The target is the uncharacterized protein ECU10_0060/ECU11_2080i from Encephalitozoon cuniculi.

Target sequence: MRYLELGCISKTNKLFQKLQDLNPLLNIEIEAYSCKSSRRQRGRFVEKPLGYLLSALELRFPDYDFCGESWGSFRRKTLAEVLNEMTYSISTTHKNSDDVKEFVGFLEVILHRSVSLGGCEIFSYENRMGPFEDCLWYFSFLFFNKKQRRVVMLNAFMSRS

Starting nanobody, numbered sequentially along the chain: QVQLQESGGGLVQPGGSLRLSCAASGFTFSDYAMYWVRQAPEKGLEWVSTIGYDGSNKYYKDSVKGRFTVSRDNAKNTLYLQMNSLKPEDAAQYYCARPGPNNPSVKNAKYRGQGTQVTVSS

Co-folded model of the target and the binder:
Amino acid sequence: MRYLELGCISKTNKLFQKLQDLNPLLNIEIEAYSCKSSRRQRGRFVEKPLGYLLSALELRFPDYDFCGESWGSFRRKTLAEVLNEMTYSISTTHKNSDDVKEFVGFLEVILHRSVSLGGCEIFSYENRMGPFEDCLWYFSFLFFNKKQRRVVMLNAFMSRS
Amino acid sequence: QVQLQESGGGLVQPGGSLRLSCAASGFTFSDYAMYWVRQAPEKGLEWVSTIGYDGSNKYYKDSVKGRFTVSRDNAKNTLYLQMNSLKPEDAAQYYCARPGPNNPSVKNAKYRGQGTQVTVSS
Repeated sequence: MRYLELGCISKTNKLFQKLQDLNPLLNIEIEAYSCKSSRRQRGRFVEKPLGYLLSALELRFPDYDFCGESWGSFRRKTLAEVLNEMTYSISTTHKNSDDVKEFVGFLEVILHRSVSLGGCEIFSYENRMGPFEDCLWYFSFLFFNKKQRRVVMLNAFMSRS
Repeated sequence: QVQLQESGGGLVQPGGSLRLSCAASGFTFSDYAMYWVRQAPEKGLEWVSTIGYDGSNKYYKDSVKGRFTVSRDNAKNTLYLQMNSLKPEDAAQYYCARPGPNNPSVKNAKYRGQGTQVTVSS
């Protein structure tokens, strides 16, 4: 499993950095990973798609040990749930909720171009002891498209300081 | 190049209904979330509604919830806005819009149509 460089993601992550100028504690990032040639991560075999999700997290957070993680750290989500949870959480930190609902349309386009949402299984990584433990709130969504053999990770989090 | 053409506006009495249409070309319509926005005289552009790429996720400005319904037909490259129980404050030029590649804002004229006028009068 390896990092997949997509031009649309690079441009979108630059836009997210500009949003930090308005709210420097808010962080949003998207990363893509190819899982075509790997069923093993860090000398272990795990079932699909759990192994792919853990491998994506390990690549993004190389200093964190995910060897003890299981399906208990993940919840299945619909796209509607993802978009609504992000809209709600960002709206609590933004004065203009209309701008947030505009943003969610843009976010959906970027996700769809990155991973073809119609074929995705969507998971939320949920572990208070994980790489987000110091955040006020966080979301870590993983979009797995089996046919494309691709994982896209969407992280959104609010820093404490 | 993105082309969006609105139609279906007109004059209606308070409590009446209108259905707006937006014909899209120059891009893969079914890959994009779409917006409805409006502008009253001497006011800025106001977001009204968002619909997801496949039509399953829909969002509305609070003042129009329950009265307006956004929909799309991806086979016809067409976006719709059904407006019921129209009020004088709904009178505006209505535009359909698409997110830009690097700009989520509905204020980018490159990704917005020329609009259709909705007038509500007693």

All structures and binding outcomes here are computed predictions about the interface, untested by experiment.

## Design 1: Positions 50 and 105

What happens when the binder takes Thr50→Trp in CDR2 and Ser105→Asn in CDR3?

Prediction: The modelled interface deteriorates sharply. Originally, Thr50 only grazes target Lys101 and Gly105, and Ser105 grazes target Glu102. With both swaps, the binder cannot be placed reliably. Tryptophan may lack room, but neither swap can be blamed alone. The starting nanobody remains the reference, the best design so far.

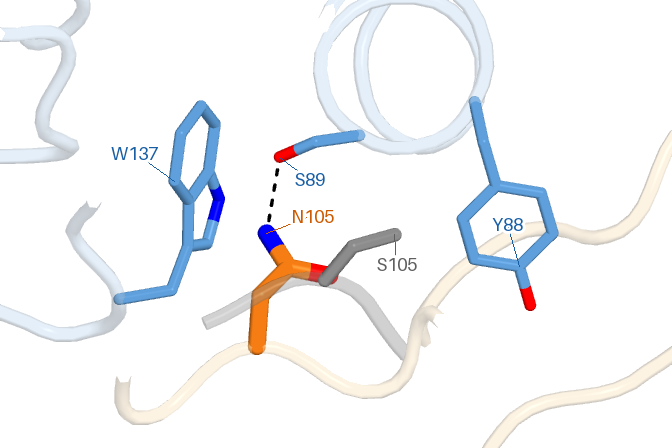
Ser105→Asn near target Tyr88, Ser89 and Trp137, with the old binder laid onto the new pose (old side chain gray, new orange, target blue). The close-ups each come from a single predicted structure, whose polar contacts are dashed; the text follows the consensus of the predictions, so the two can differ.

## Design 2: Positions 32 and 104

How does the binder fare with Tyr32→Met in CDR1 and Pro104→Ile in CDR3?

Prediction: It is expected to be a much weaker binder. In the reference, Tyr32 rests against target Val109, and Pro104 against target Leu15, Phe103 and Phe106. The new pose is uncertain. Both replacements are hydrophobic, so ring shape or rigidity may matter at one or both sites.

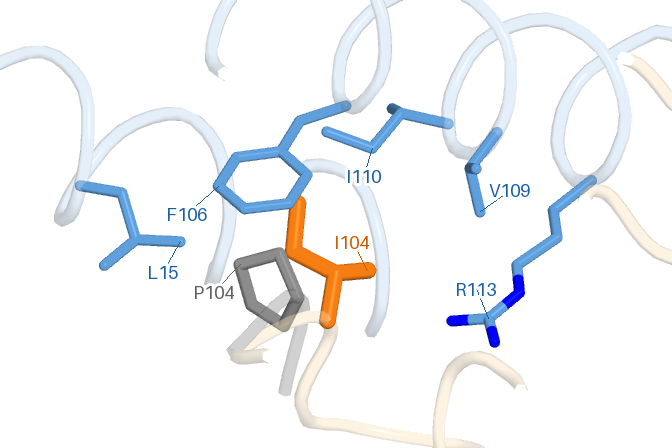
Pro104→Ile near target Leu15, Phe106 and Val109, with the old binder laid onto the new pose.

## Design 3: Position 57

What does Asn57→Trp do in the binder's CDR2?

Prediction: The swap is predicted to be severely damaging. Asparagine lies against Ala80 on a target helix, whereas tryptophan yields no dependable pose. Its double ring is perhaps too large for this spot.

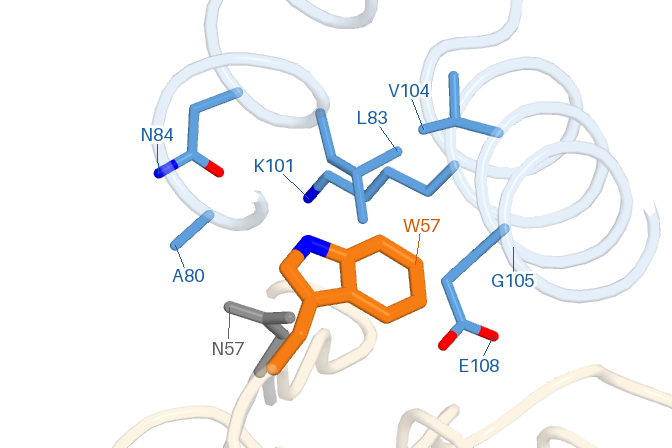
Asn57→Trp among target Ala80, Leu83, Asn84 and Glu108.

## Design 4: Position 101

How about Pro101→Trp in the binder's CDR3?

Prediction: Predicted affinity decreases. Proline skims target Phe106 and Ile110, while tryptophan reaches target Cys8, Val109, Ile110 and Arg113. Although binder Tyr32 gains a hydrogen bond to target Arg113, binder Asp31, Tyr32 and Ala33 all lose packing. Accommodating the ring seems to unsettle CDR1.

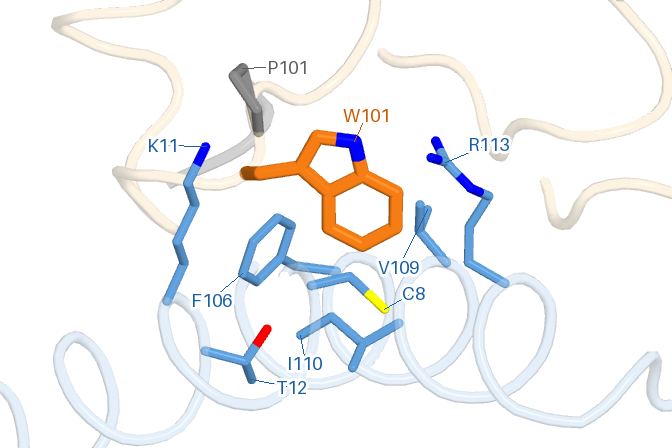
Pro101→Trp beside target Cys8, Val109, Ile110 and Arg113.

## Design 5: Position 32

What follows from Tyr32→His in the binder's CDR1?

Prediction: The predicted effect is negative. Tyrosine leans on target Val109, but with histidine the binding geometry is unclear. A smaller, more polar ring may cover that hydrophobic side chain less well.

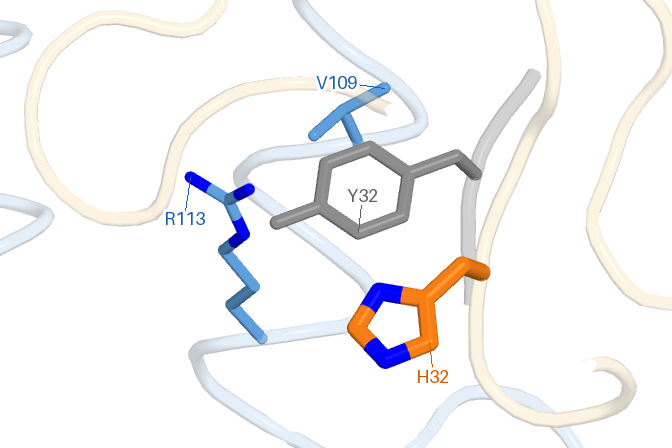
Tyr32→His near target Val109 and Arg113.

## Design 6: Positions 100 and 102

What if the binder's CDR3 gains two negative charges, through Gly100→Asp and Asn102→Asp?

Prediction: Predicted affinity increases greatly, and this design becomes the reference. Asp102 keeps asparagine's packing against target Lys11 and adds a salt bridge to it. Position 100 only brushes target Phe106, before and after. Elsewhere, binder Asp62 gains a hydrogen bond to target Ser97, while CDR1 loses packing. Charge pairing plausibly helps, but the credit belongs to the two swaps together.

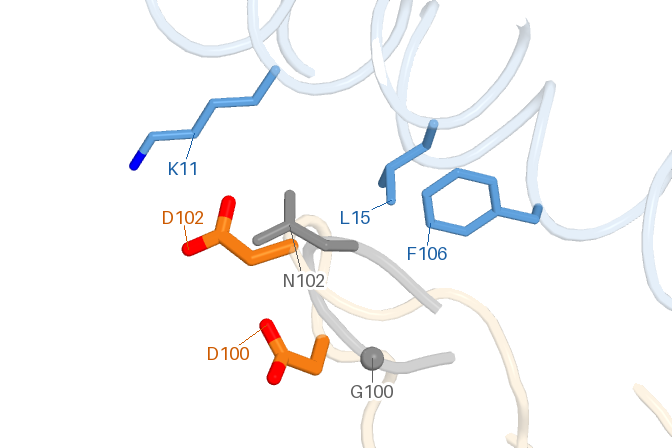
Gly100→Asp and Asn102→Asp with target Lys11, Leu15 and Phe106.

## Design 7: Position 103

How does the binder respond to Asn103→Met, next along CDR3?

Prediction: The swap is predicted to be tolerated, without gain, so the reference stands. Asparagine makes only glancing contact with target Leu15, and methionine finds no lasting partner, suggesting that this side chain contributes little.

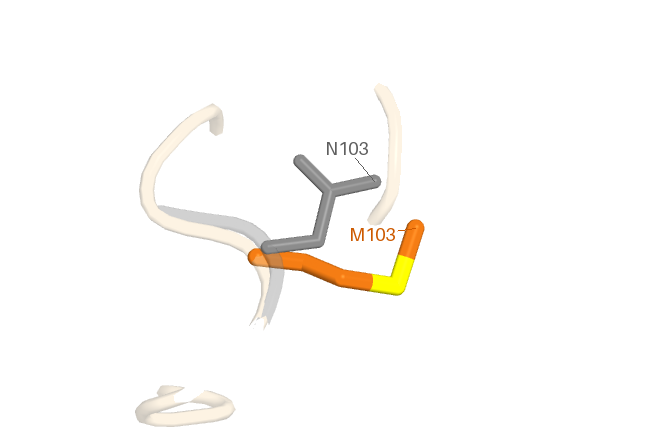
Asn103→Met, with no target residue close enough to draw.

## Design 8: Position 105

What does Ser105→His bring to the binder's CDR3?

Prediction: The modelled interface deteriorates. Serine grazes target Glu102, and histidine grazes both that residue and target Leu15. Some packing is even gained elsewhere, so the contacts do not explain the decline.

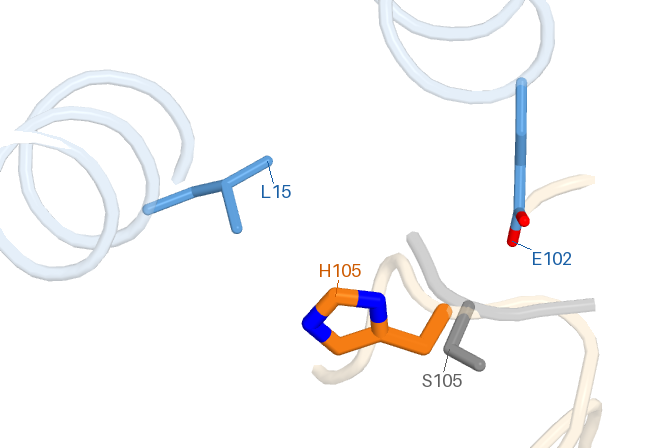
Ser105→His near target Leu15 and Glu102.

## Design 9: Position 53

What comes of enlarging a ring in the binder's CDR2 with Tyr53→Trp?

Prediction: This design is expected to be a weaker binder. Tyrosine sits against target His112 and Leu117, hydrogen-bonds to the backbone of target Gly118, and bonds through its own backbone to target Glu108. Tryptophan keeps the packing but loses both bonds, suggesting that tyrosine's hydroxyl and fit matter more than ring area.

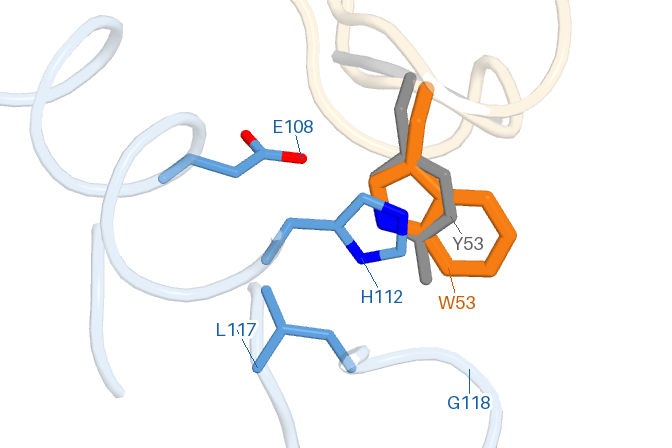
Tyr53→Trp with target Glu108, His112, Leu117 and Gly118.

## Design 10: Position 53 again

And a small polar residue at the same binder position, Tyr53→Asn?

Prediction: Predicted affinity decreases steeply. Tyrosine's well-defined contacts around target His112 give way to an unreliable pose. Asparagine can form hydrogen bonds, but probably lacks the reach and packing surface needed here.

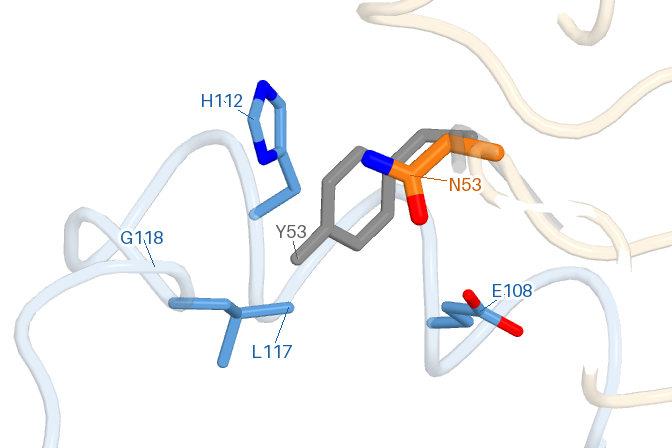
Tyr53→Asn with target Glu108, His112, Leu117 and Gly118.

## Design 11: Positions 102 and 107

What if Asp102→Asn and Lys107→Gln remove two opposite charges from the binder's CDR3?

Prediction: The predicted effect is neutral, and the reference stays. Asn102 still lies against target Lys11, with a hydrogen bond replacing the salt bridge. Position 107 has no persistent target contact in either form. The salt bridge thus appears dispensable, at least when the loop's net charge is preserved.

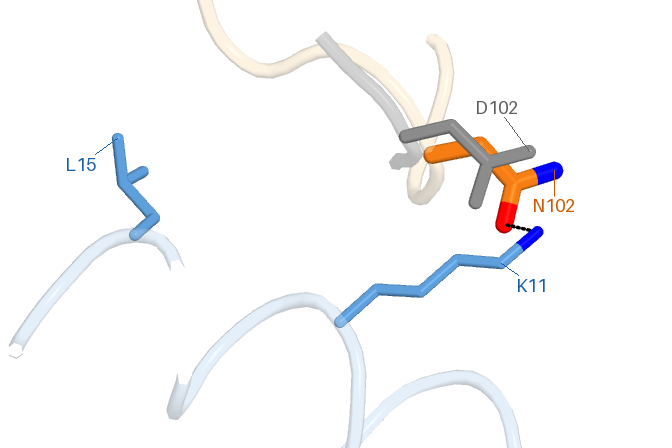
Asp102→Asn near target Lys11 and Leu15.

## Design 12: Position 101 again

How does Pro101→Leu play out in the binder's CDR3?

Prediction: The modelled interface improves, making this the new reference. Leucine, like the proline it replaces, lies against target Arg113. The gains come elsewhere: binder Tyr32 recovers its packing with target Val109, and binder Tyr35 hydrogen-bonds to the target backbone at Glu102 and Phe106. Two close approaches between like charges also disappear. A flexible, medium-sized residue may let the binder settle better than proline or tryptophan does.

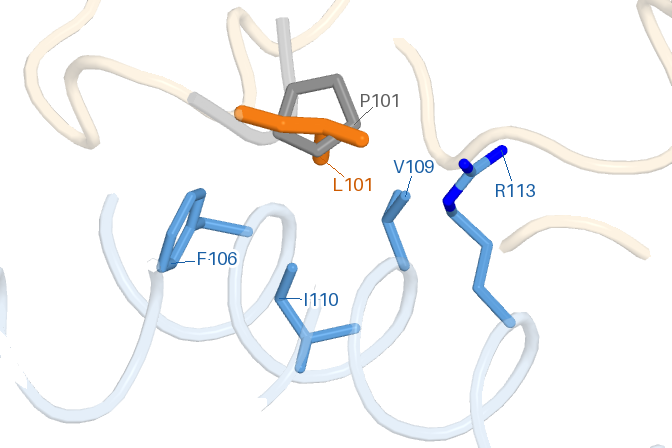
Pro101→Leu beside target Phe106, Val109, Ile110 and Arg113.

## Design 13: Position 106

What does one extra carbon, Val106→Ile, do in the binder's CDR3?

Prediction: The swap is predicted to be slightly advantageous and joins the reference. Both residues press against target Glu102 and hydrogen-bond to it through their backbone. Binder Asp31 gains a hydrogen bond to target His112, while binder Asp62 loses bonds to target Ser97 and Asp98. That trade may explain why the benefit is small.

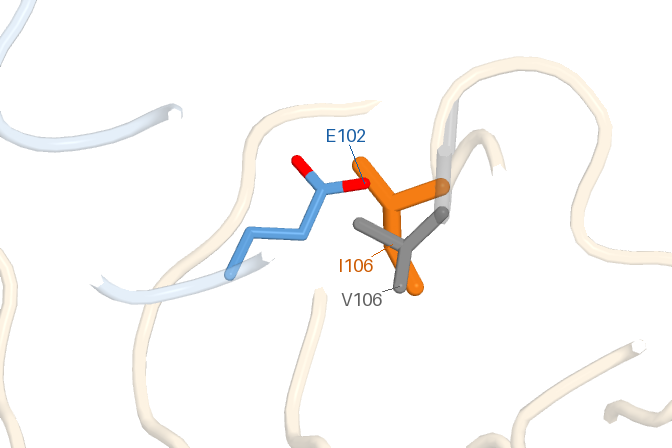
Val106→Ile beside target Glu102.

## Design 14: Positions 100 and 104

Where do Asp100→Gln and Pro104→Leu, both in CDR3, take the binder?

Prediction: The predicted effect is strongly negative. Position 100 still just skims target Phe106. Leu104 keeps proline's contacts with target Leu15 and Phe106 and adds Leu19 and Phe103, yet binder Asp31 and Thr50 lose hydrogen bonds. The loss of proline's rigidity, aspartate's charge or both could be responsible.

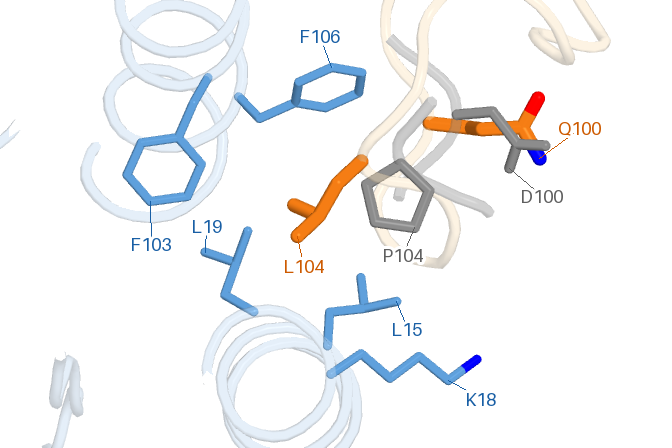
Asp100→Gln and Pro104→Leu with target Leu15, Leu19, Phe103 and Phe106.

## Design 15: Position 31

What happens when Asp31→Asn removes a charge from the binder's CDR1?

Prediction: Predicted affinity is about unchanged, and the reference is kept. Asparagine reproduces aspartate's packing and hydrogen bond with target His112, so the charge seems unnecessary.

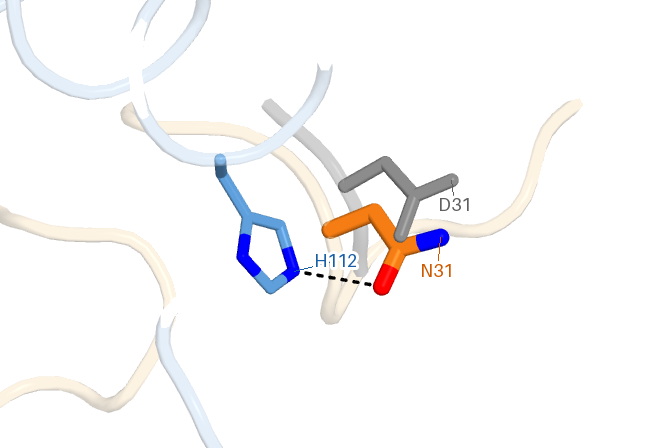
Asp31→Asn beside target His112.

## Design 16: Branching at position 101

What results from shifting a branch point in the binder's CDR3 with Leu101→Ile?

Prediction: This is expected to be a comparable binder, so leucine stays. In the current reference, leucine touches target Lys11, Val109 and Ile110. Isoleucine trades Lys11 for target Arg113 but keeps both hydrophobic partners, which may be enough.

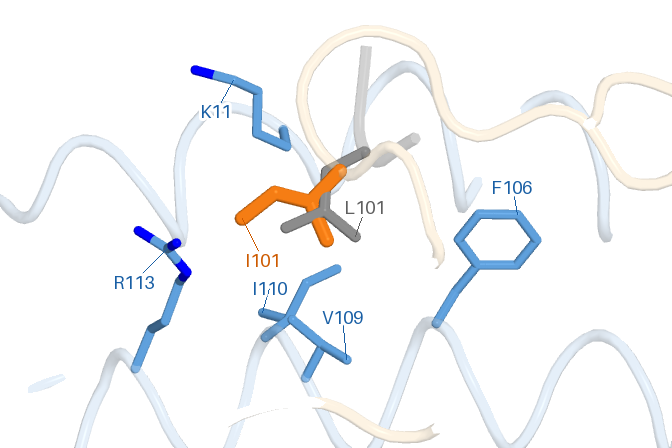
Leu101→Ile among target Lys11, Val109, Ile110 and Arg113.

## Design 17: Position 31 again

How about a hydrophobic residue in the binder's CDR1, Asp31→Leu?

Prediction: The modelled interface holds about level, and the reference remains. Aspartate's hydrogen bond to target His112 disappears, and leucine only brushes that residue and target Val109. The bond may matter little, or a new one from binder Pro104's backbone to target Lys18 may compensate.

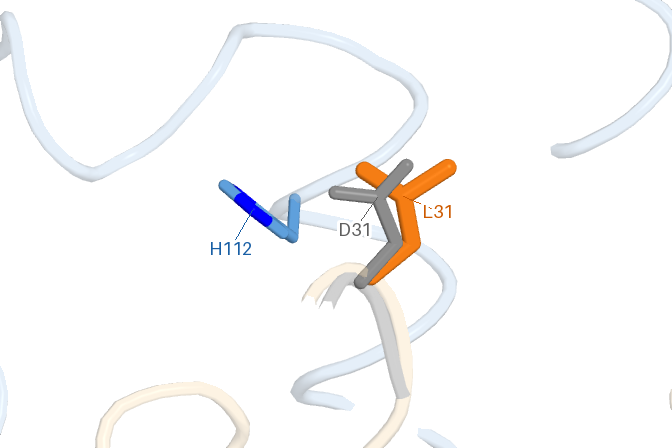
Asp31→Leu beside target His112.

## Design 18: Positions 101 and 105

What do Leu101→Tyr and Ser105→Val do together in the binder's CDR3?

Prediction: The pair is predicted to be highly damaging. Tyrosine loses leucine's contact with target Val109 while reaching target Cys8, Phe106 and Arg113. Valine, like serine, hardly engages the target. Binder Asp31 and Ala33 lose contacts, echoing tryptophan at position 101, although Val105 may share the blame.

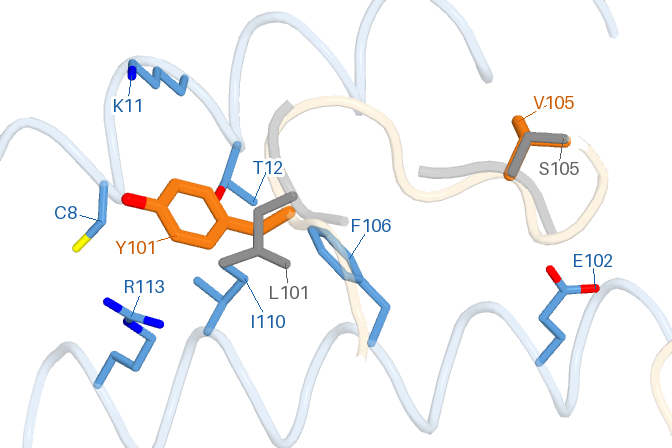
Leu101→Tyr and Ser105→Val with target Cys8, Lys11, Glu102, Phe106 and Arg113.

## What this target wants

Design 13 is the best overall. It carries Gly100→Asp, Pro101→Leu, Asn102→Asp and Val106→Ile, has a confidently modelled interface, and is expected to be a much stronger binder than the starting nanobody.

Final sequence: QVQLQESGGGLVQPGGSLRLSCAASGFTFSDYAMYWVRQAPEKGLEWVSTIGYDGSNKYYKDSVKGRFTVSRDNAKNTLYLQMNSLKPEDAAQYYCARPDLDNPSIKNAKYRGQGTQVTVSS

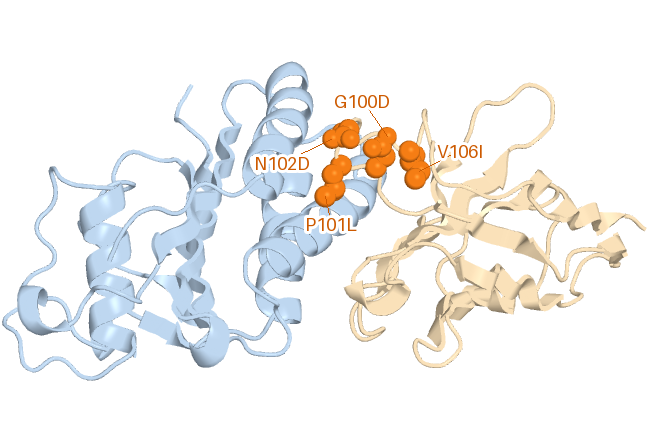
The final complex, with the target pale blue, the binder pale orange and the changed side chains as orange spheres.

The predictions favor a binder that covers the target helix from Lys101 to Arg113. Binder Tyr32, Tyr35, Trp47, Tyr53 and Tyr59 supply aromatic packing, with position 53 preferring tyrosine's combination of ring and hydroxyl. Binder framework residues Lys61 and Asp62 form salt bridges with target Asp98 and Lys101, respectively.

In the binder's CDR3, the predictions favor the aspartate pair at 100 and 102, though asparagine at 102 also suits target Lys11 when paired with Gln107. They favor leucine or isoleucine at 101 and, slightly, isoleucine at 106. Binder positions 31 and 103 appear permissive.

They disfavor tryptophan at binder positions 53, 57 and 101, asparagine at 53, and histidine at 32 or 105. Keeping binder Thr50 and Pro104 looks prudent, although each is replaced only alongside another swap. Against this target, a larger side chain often touches more residues while lowering predicted affinity.